# Mutating a nanobody against a BLUF domain-containing protein from Aureimonas glaciei

Target sequence: MPIRIVYASQVCPYVGRQEMHAIVSLADESNRRDGITGVVAFDEFQVIQVLEGPRDVVEALYDRILKDDRDEGILTLQKHEIETARFPDWTMIERPIADVLMLINDLI

Starting nanobody (VHH): EVQLVESGGGLVQAGGSLRLSCVASGISIDDSILAWYRQPPGNERDWVATIMDDLSLSADSVKGRFTVSRDNAKNTLYLQMNSLEPEDTATYYCWDRNRKIWGQGTLVTVSS

Computed backbone of the complex, before any changes:
Amino acid sequence: MPIRIVYASQVCPYVGRQEMHAIVSLADESNRRDGITGVVAFDEFQVIQVLEGPRDVVEALYDRILKDDRDEGILTLQKHEIETARFPDWTMIERPIADVLMLINDLI
Amino acid sequence: EVQLVESGGGLVQAGGSLRLSCVASGISIDDSILAWYRQPPGNERDWVATIMDDLSLSADSVKGRFTVSRDNAKNTLYLQMNSLEPEDTATYYCWDRNRKIWGQGTLVTVSS
């Protein structure tokens, strides 16, 4: 029933780091209300995000992301059902991209 | 053609209020992540506020004084600016994050 989606995309060159942090904070609040957990990482070039939660909710969110950010080179790295969430108490935590890649290596 | 057009800028005295509008044409803003940025004279463009769905967040420098909102029926983003200070003098730009487009900007000058 729960699903995990892992994806990578490019950072928009015209968006400042303060706006990126604001978007993460707003997404965290929205995801908390929808039962979506996960982690997000970005550096100056890339974004990587892990989304976990109920299938319908996570898929709806991801469909919106694919539509809204279609010019940012989105690459789906994983999409499959899970028994339990890997990040059940994490909503949207900003982490260095190398740390998230190591976490993803354990999930794939 | 997709456009964002800001309006409502002008000269205002310190302590005053001003409401900026950003009207979108050629697209619906309903599902967009929208933001205001400002560029003070001789400086880089700074983030002011972002609105996503029913949630918003503002930069610390304007927190409590500026409010971002939108009216989807009018396809318009707003910035209500209260308790204006000379440091708020800048060209204000609206930004549609989803479509990666900027408005032309509207100048706000706050005199002491």

The site on this BLUF domain-containing protein centred on a helix, where target Ala22, Ile23 and Leu26 formed a hydrophobic patch between Glu19 and Glu29. Nearby lay a loop carrying Cys12, Tyr14 and Val15, and an acidic stretch from Asp68 to Glu72.

The starting nanobody covered the helix with CDR1 Ile33, much of CDR2, and framework Tyr37 and Trp47, while CDR3 reached the loop and the acidic stretch. Numbering runs sequentially along each chain, not by an antibody scheme. All structures and mutation effects here were computed, not measured.

## Design 1: Leu55→Glu + Lys100→Val

With Leu55→Glu + Lys100→Val, the predicted hold on the target was far looser than at the start. CDR2 Leu55 had rested on target Leu26, Glu29 and Ser30, and CDR3 Lys100 had paired with Glu72. The variant could not be placed reliably, but an acid beside Glu29 and a lost salt bridge were both plausible costs.

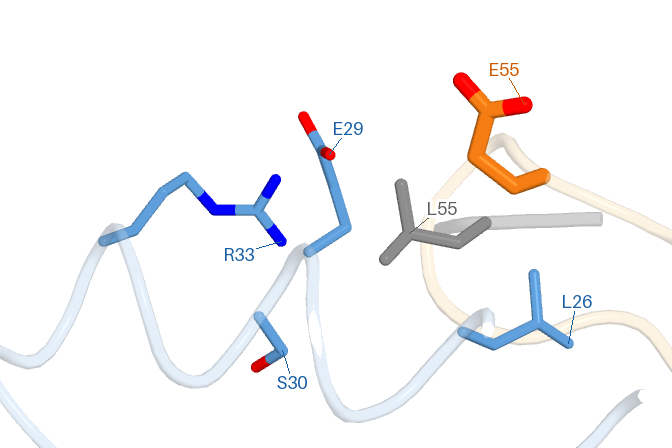
Leu55→Glu, with the old side chain gray, the new one orange, and target Leu26, Glu29, Ser30 and Arg33 blue. Each close-up shows one of several predicted models, with close polar atoms joined by dashes; only those that persist from model to model count as bonds in the text.

## Design 2: Trp95→Tyr + Arg97→Asn + Lys100→Arg

The predicted affinity of Trp95→Tyr + Arg97→Asn + Lys100→Arg sank below the start. In CDR3, Trp95 had lain against target Tyr14, Arg97 had paired with Asp69 and Glu72, and Lys100 with Glu72. The new contacts were uncertain, though a smaller ring or less positive charge may have hurt.

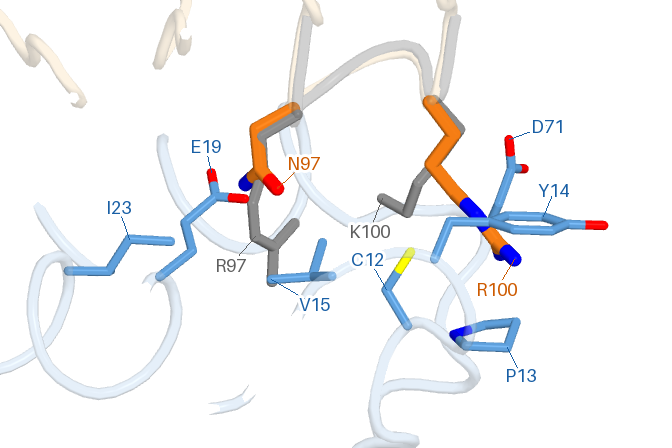
Arg97→Asn and Lys100→Arg laid onto the earlier pose, near target Cys12, Val15, Glu19 and Asp71.

## Design 3: Leu57→Tyr + Arg97→Ile + Asn98→Val

Leu57→Tyr + Arg97→Ile + Asn98→Val greatly impaired predicted binding relative to the start. CDR2 Leu57 had covered target Ala22 and Leu26, and CDR3 Asn98 had hydrogen-bonded to Asp68. No dependable structure emerged, but aliphatic side chains at 97 and 98 could not have reproduced the polar bonds to the acidic stretch.

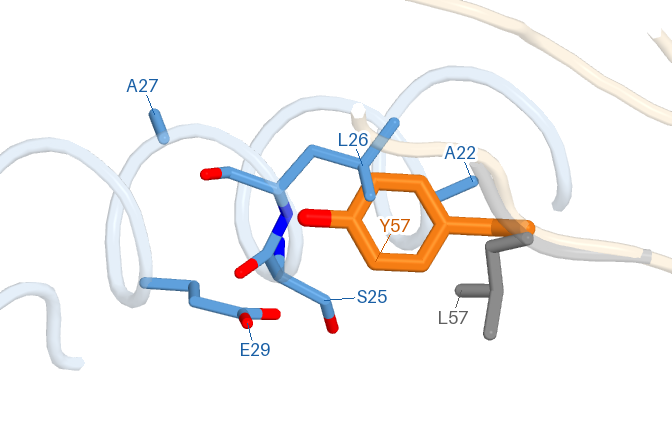
Leu57→Tyr laid onto the earlier pose, beside target Ala22, Ser25, Leu26 and Glu29.

## Design 4: Asp31→Asn + Ala35→Tyr + Asp54→Thr

Against the start, Asp31→Asn + Ala35→Tyr + Asp54→Thr was predicted to be far worse. CDR1 Asp31 and Ala35 had only grazed target Lys67 and Glu19, respectively, while CDR2 Asp54 had a salt bridge to target Arg33. With the pose unresolved, crowding by tyrosine and loss of that bridge remained guesses.

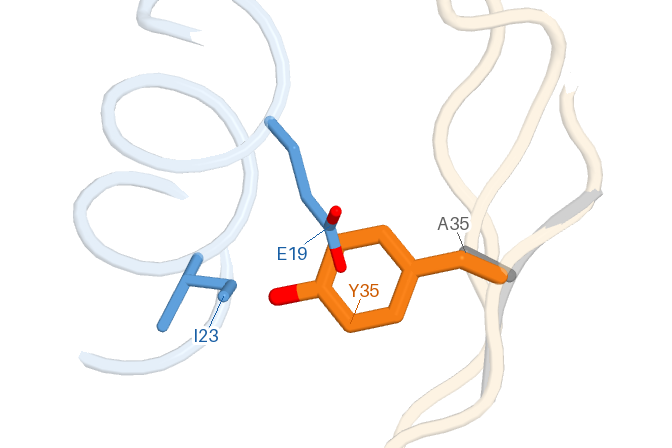
Ala35→Tyr overlaid on the earlier pose, with target Glu19 and Ile23.

## Design 5: Ile33→Leu + Leu55→Ile + Arg97→Glu

The change to Ile33→Leu + Leu55→Ile + Arg97→Glu left the modelled hold looser than at the start. Binder Ile33 had touched target Ile23, and Leu55 had sat farther along the helix. The geometry was uncertain, but glutamate at 97 could have been repelled by arginine's former partners, target Asp69 and Glu72.

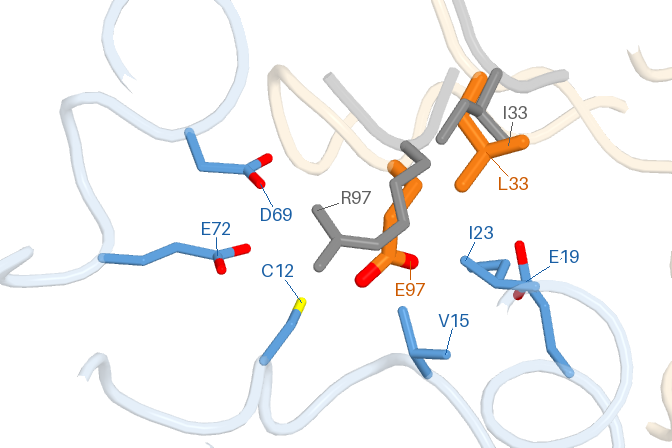
Arg97→Glu and Ile33→Leu overlaid on the earlier pose, with target Ile23, Asp69 and Glu72.

## Design 6: Ile33→Arg + Leu57→Lys + Arg97→His

The predicted affinity of Ile33→Arg + Leu57→Lys + Arg97→His rose above the start, making it the best design so far and the new parent. Binder Arg33 kept the contact with target Ile23 and added a salt bridge to Asp69. Lys57 still covered target Ala22 and Leu26 and also reached Ser25.

His97 gave up arginine's salt bridges to lie on target Val15 and hydrogen-bond to Glu19, which binder Thr50 now engaged too. Arginine and lysine can pack with their carbon stems while leaving a charged tip free, which may have suited this mixed surface, although no mutation was tested alone.

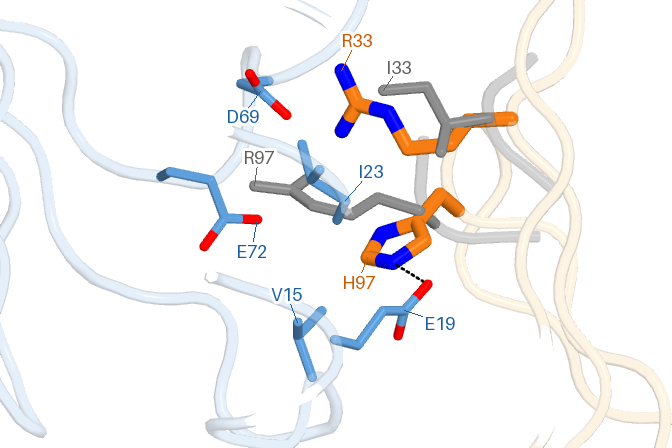
Arg97→His and Ile33→Arg among target Val15, Glu19, Ile23, Asp69 and Glu72.

## Design 7: Thr50→Val + Ala59→Leu + His97→Met

Thr50→Val + Ala59→Leu + His97→Met sharply impaired predicted binding compared with design 6. CDR2 Thr50 and CDR3 His97 had both hydrogen-bonded to target Glu19, while CDR2 Ala59 had brushed Gln18. Nonpolar replacements may have left Glu19 short of partners, but there was no trustworthy pose to check.

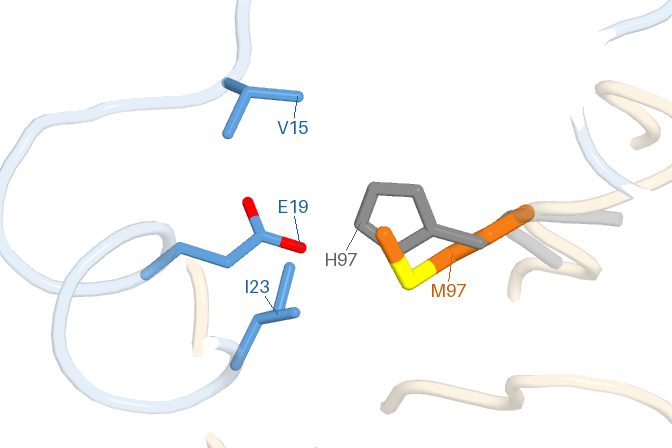
His97→Met beside target Val15, Glu19 and Ile23.

## Design 8: Ala35→His + Ala59→Leu

Against design 6, Ala35→His + Ala59→Leu was computed to be better, and both mutations were carried forward. His35 lightly touched target Ile23 as well as Glu19, and Leu59, like alanine, only skimmed Gln18.

Elsewhere, binder Thr50 switched from target Glu19 to Leu26, Leu55 reached target Arg33, and the Asp60 backbone bonded to Gln18, while Lys57 lost Ser25. The benefit may have been indirect, since the mutated residues' own contacts hardly explained it.

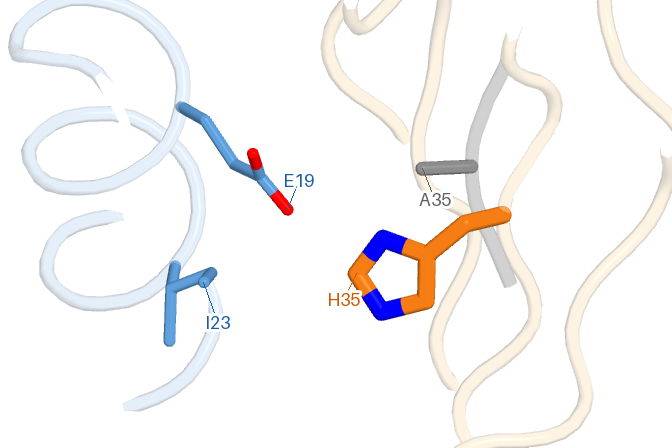
Ala35→His next to target Glu19 and Ile23.

## Design 9: Met52→Leu + Leu55→Thr + Asn98→Leu

With Met52→Leu + Leu55→Thr + Asn98→Leu, the expected hold was far looser than in design 8. CDR2 Met52 had covered target Leu26, Leu55 had met Glu29 and target Arg33, and Asn98 had bonded to Asp68 and, through its backbone, Arg70. Poorer helix packing or loss of the amide may have mattered, though the variant's placement was unreliable.

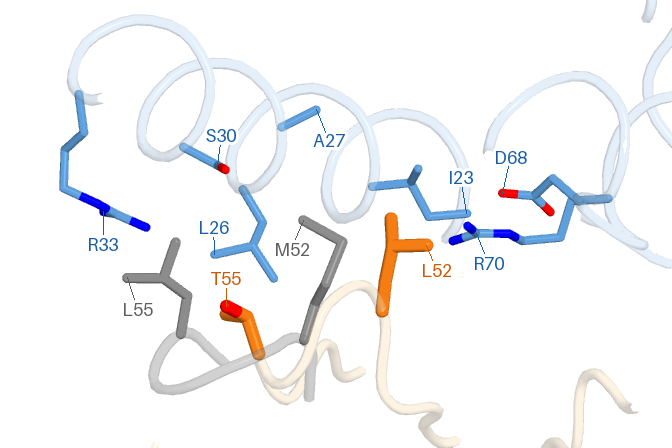
Met52→Leu and Leu55→Thr with target Ile23, Leu26, Ser30 and Arg33.

## Design 10: Arg33→Met + Asp53→Asn + Arg99→Ser

The computed affinity of Arg33→Met + Asp53→Asn + Arg99→Ser fell far below design 8. There, binder Arg33 had leaned on target Ile23, while CDR2 Asp53 and CDR3 Arg99 had scarcely reached Ser30 and Arg70. Those modest contacts did not explain the drop, and the new ones could not be assigned.

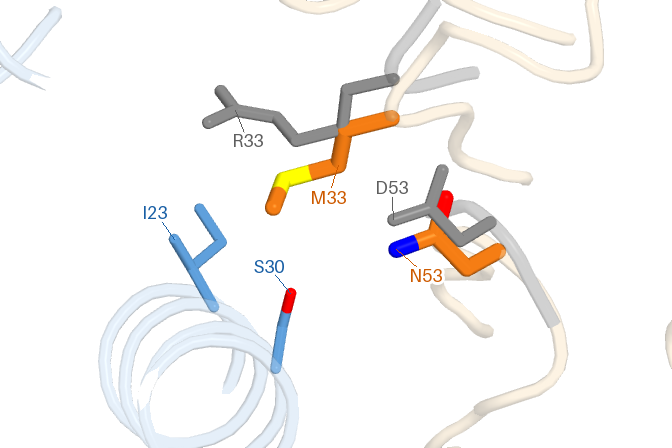
Arg33→Met and Asp53→Asn with target Ile23 and Ser30.

## Design 11: Arg33→Ile + Lys57→Ala + Leu59→Ala

Arg33→Ile + Lys57→Ala + Leu59→Ala greatly weakened predicted binding relative to design 8. Binder position 33 lost steady contact with target Ile23, Ala57 kept Leu26 but lost Ala22, and Ala59 still grazed Gln18. The contacts gained elsewhere in design 8 vanished, and new ones, including Met52 on target Ala27, apparently did not compensate for the shorter side chains.

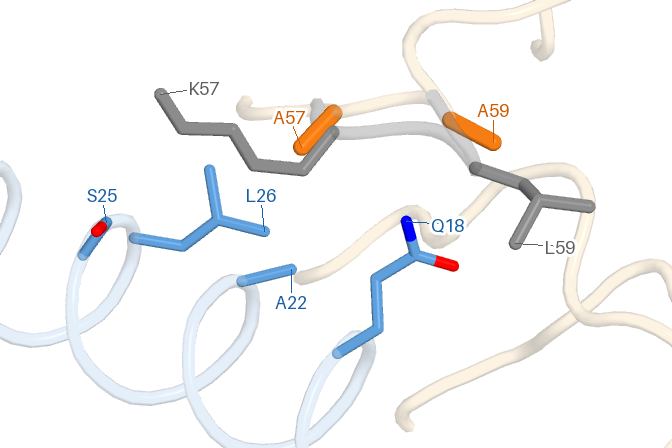
Lys57→Ala and Leu59→Ala along target Gln18, Ala22, Ser25 and Leu26.

## Design 12: Thr50→Arg + Leu59→Ser

Set against design 8, Thr50→Arg + Leu59→Ser came out far worse in the prediction. Binder Thr50 had sat against target Leu26, with Leu59 just reaching Gln18. Arginine may have been too bulky over the hydrophobic patch, but the pose was uncertain and serine may have contributed.

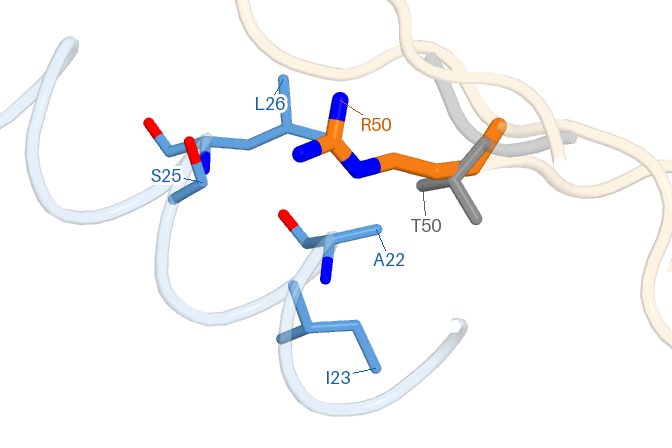
Thr50→Arg superimposed on the earlier pose, facing target Ala22, Ile23, Ser25 and Leu26.

## Design 13: Arg33→Ile + Lys57→Ala + His97→Arg

After Arg33→Ile + Lys57→Ala + His97→Arg, the modelled hold was much looser than in design 8. Binder Arg33 and Lys57 had covered the hydrophobic patch, and His97 had by then bonded to target Asp69 and the Asp68 backbone. No clear pose emerged, but the overlap with design 11 cast suspicion on shortening 33 and 57.

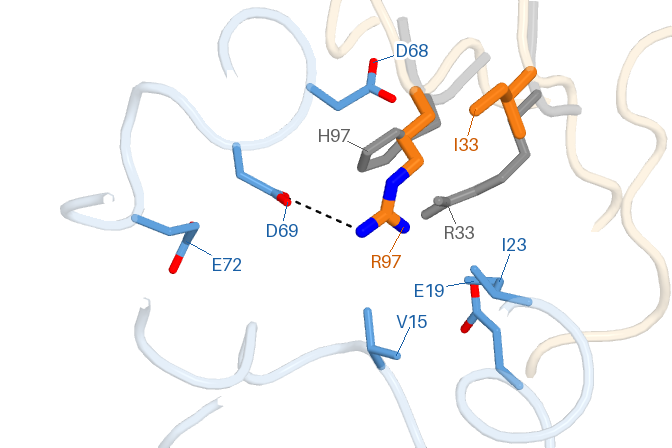
His97→Arg and Arg33→Ile near target Ile23, Asp68, Asp69 and Glu72.

## Design 14: His35→Asn + Leu55→Val + Asn98→Tyr

The expected affinity of His35→Asn + Leu55→Val + Asn98→Tyr dropped far below design 8. Binder His35 had skimmed target Glu19 and Ile23, Leu55 had met Glu29 and target Arg33, and Asn98 had bonded to Asp68. As in design 9, a shorter residue at 55 accompanied loss of Asn98, and without a reliable structure the causes stayed entangled.

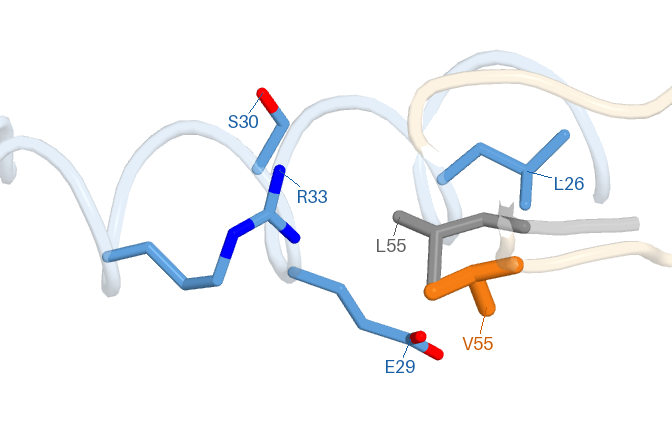
Leu55→Val facing target Leu26, Glu29, Ser30 and Arg33.

## Design 15: Asp53→Gln + His97→Arg

Asp53→Gln + His97→Arg severely impaired computed binding compared with design 8. Binder position 53 stayed marginal near target Ser30, while Arg97 exchanged histidine's hydrogen bonds for salt bridges to Asp69 and Glu72. Binder Arg33 and Lys57 also gained polar contacts.

However, Tyr37 lost its packing against target Glu19, and Lys100 lost Arg70 and Asp71. The new salt bridges may have come at the expense of more useful contacts.

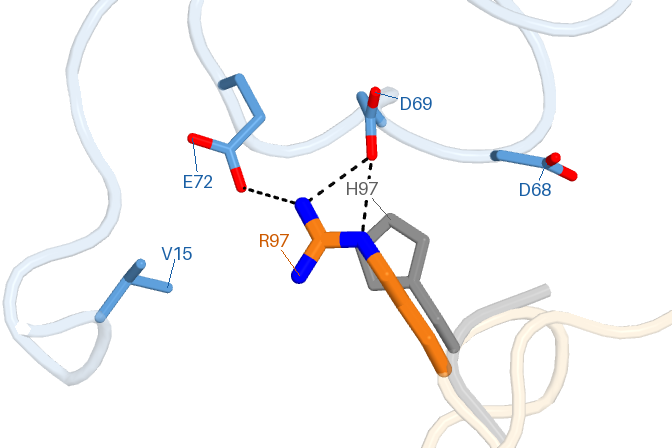
His97→Arg with target Val15, Asp68, Asp69 and Glu72.

## Design 16: Arg33→Leu + His97→Leu

Compared with design 8, Arg33→Leu + His97→Leu was predicted to be far worse. Binder Arg33 had contacted target Ile23, and His97 had bonded to Asp68 and Asp69. The pose was unresolved, but making both positions nonpolar may have deprived the acidic stretch of a partner.

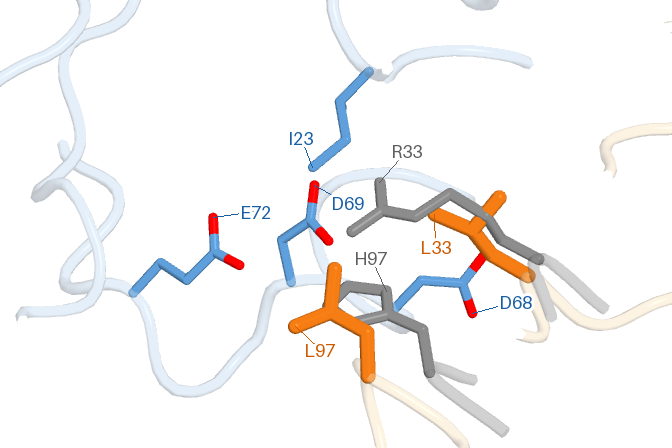
His97→Leu and Arg33→Leu laid onto the earlier pose, with target Ile23, Asp68, Asp69 and Glu72.

## Design 17: Asp53→Gly + Leu59→Met + Arg99→Met

With Asp53→Gly + Leu59→Met + Arg99→Met, the predicted hold was about the same, so design 8 remained the best design so far. Gly53 lost a faint contact with target Ser30, Met59 and Met99 brushed Gln18 and Arg70 as their predecessors had, and Met52 gained Ala27. These positions probably tolerated the swaps because they were peripheral.

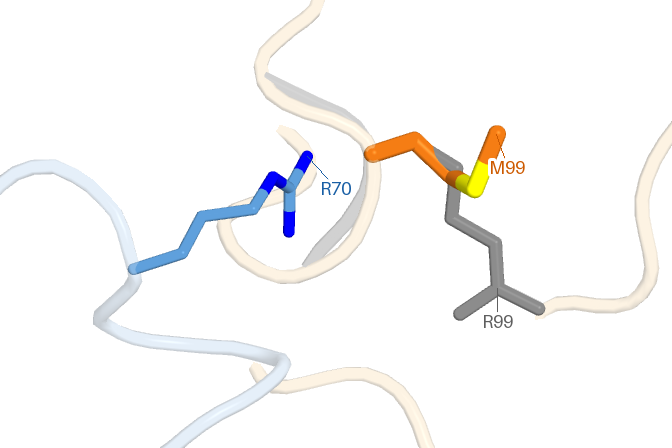
Arg99→Met beside target Arg70.

## Design 18: Arg33→Lys + Met52→Leu + Leu55→Gly

The modelled affinity of Arg33→Lys + Met52→Leu + Leu55→Gly sank far below design 8. The replaced residues had lined the target helix at Ile23, Leu26, Glu29 and Arg33. Charge was preserved, so lost packing or glycine's flexibility seemed likelier causes, though no firm pose supported either.

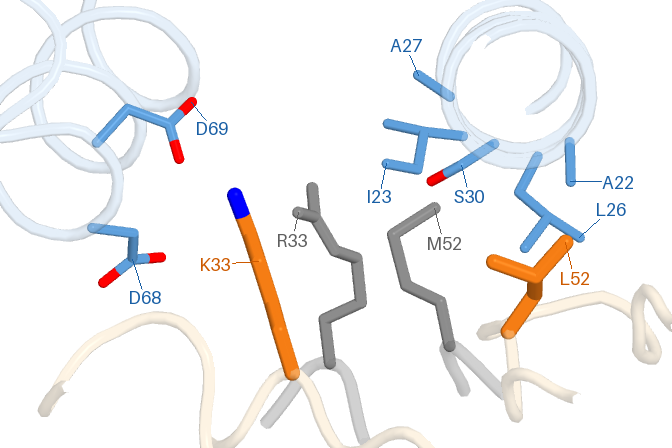
Arg33→Lys and Met52→Leu overlaid on the earlier pose, near target Ile23, Leu26, Asp68 and Asp69.

## Design 19: Thr50→Val + Leu55→Arg + His97→Met

Thr50→Val + Leu55→Arg + His97→Met improved predicted binding over design 8 and was kept. In a shifted pose, Arg55 retained leucine's packing against target Glu29, added a salt bridge to it, and hydrogen-bonded to Ser30 and the Leu26 backbone. It also sat near the like charge of target Arg33, whose bridge to binder Asp54 was lost. Val50 only grazed target Ala22 and Leu26.

Met97 left the acidic stretch for target Cys12, Val15 and Ile23, while binder Arg33 moved from Ile23 to Asp68 and Asp69, effectively trading roles. Val50 and Met97 had fared badly in design 7, which differed only in having Ala35 and Leu55. His35, Arg55 or both therefore made the difference.

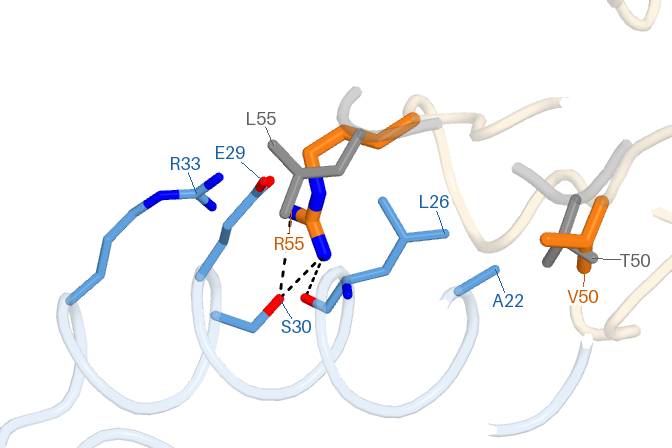
Leu55→Arg and Thr50→Val against target Ala22, Leu26, Glu29, Ser30 and Arg33.

## The resulting nanobody

Design 19 was the best overall, with far better predicted binding than the start and a confidently modelled interface. It carried Ile33→Arg + Ala35→His + Thr50→Val + Leu55→Arg + Leu57→Lys + Ala59→Leu + Arg97→Met.

Final sequence: EVQLVESGGGLVQAGGSLRLSCVASGISIDDSRLHWYRQPPGNERDWVAVIMDDRSKSLDSVKGRFTVSRDNAKNTLYLQMNSLEPEDTATYYCWDMNRKIWGQGTLVTVSS

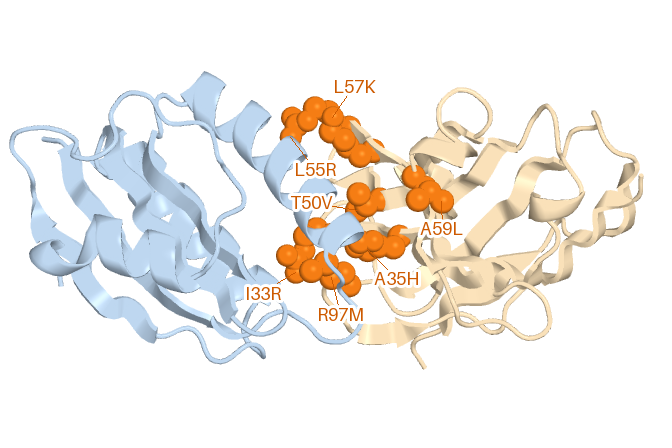
The final complex, with the target pale blue, the binder pale orange, and side chains changed from the start as orange spheres.

## What this target wants from a binder

The predictions favored aromatic and hydrophobic cover for the helix and adjoining loop. Binder Tyr37 and Trp47 sat around target Glu19, Met52 on Ile23 and Leu26, and Trp95, Met97 and Trp102 against the Cys12 to Val15 loop.

Around that core, they favored long, basic side chains facing acids: binder Arg33 at target Asp69, Arg55 and Lys57 at Glu29, and Lys100 at Asp71 and Glu72. Binder Asn98 bonded to target Asp68 and Asp53 paired with Arg64, although 53, 59 and 99 had tolerated one joint replacement.

They disfavored designs with acids at binder 55 or 97, short residues at 55 or 57, large ones such as Tyr35 or Arg50, or replacements for Asn98 or the acquired Arg33. Positive charge alone was not enough, since both designs restoring Arg97 fell far behind. Every mutation came with others, so these preferences apply most safely to the combinations modelled.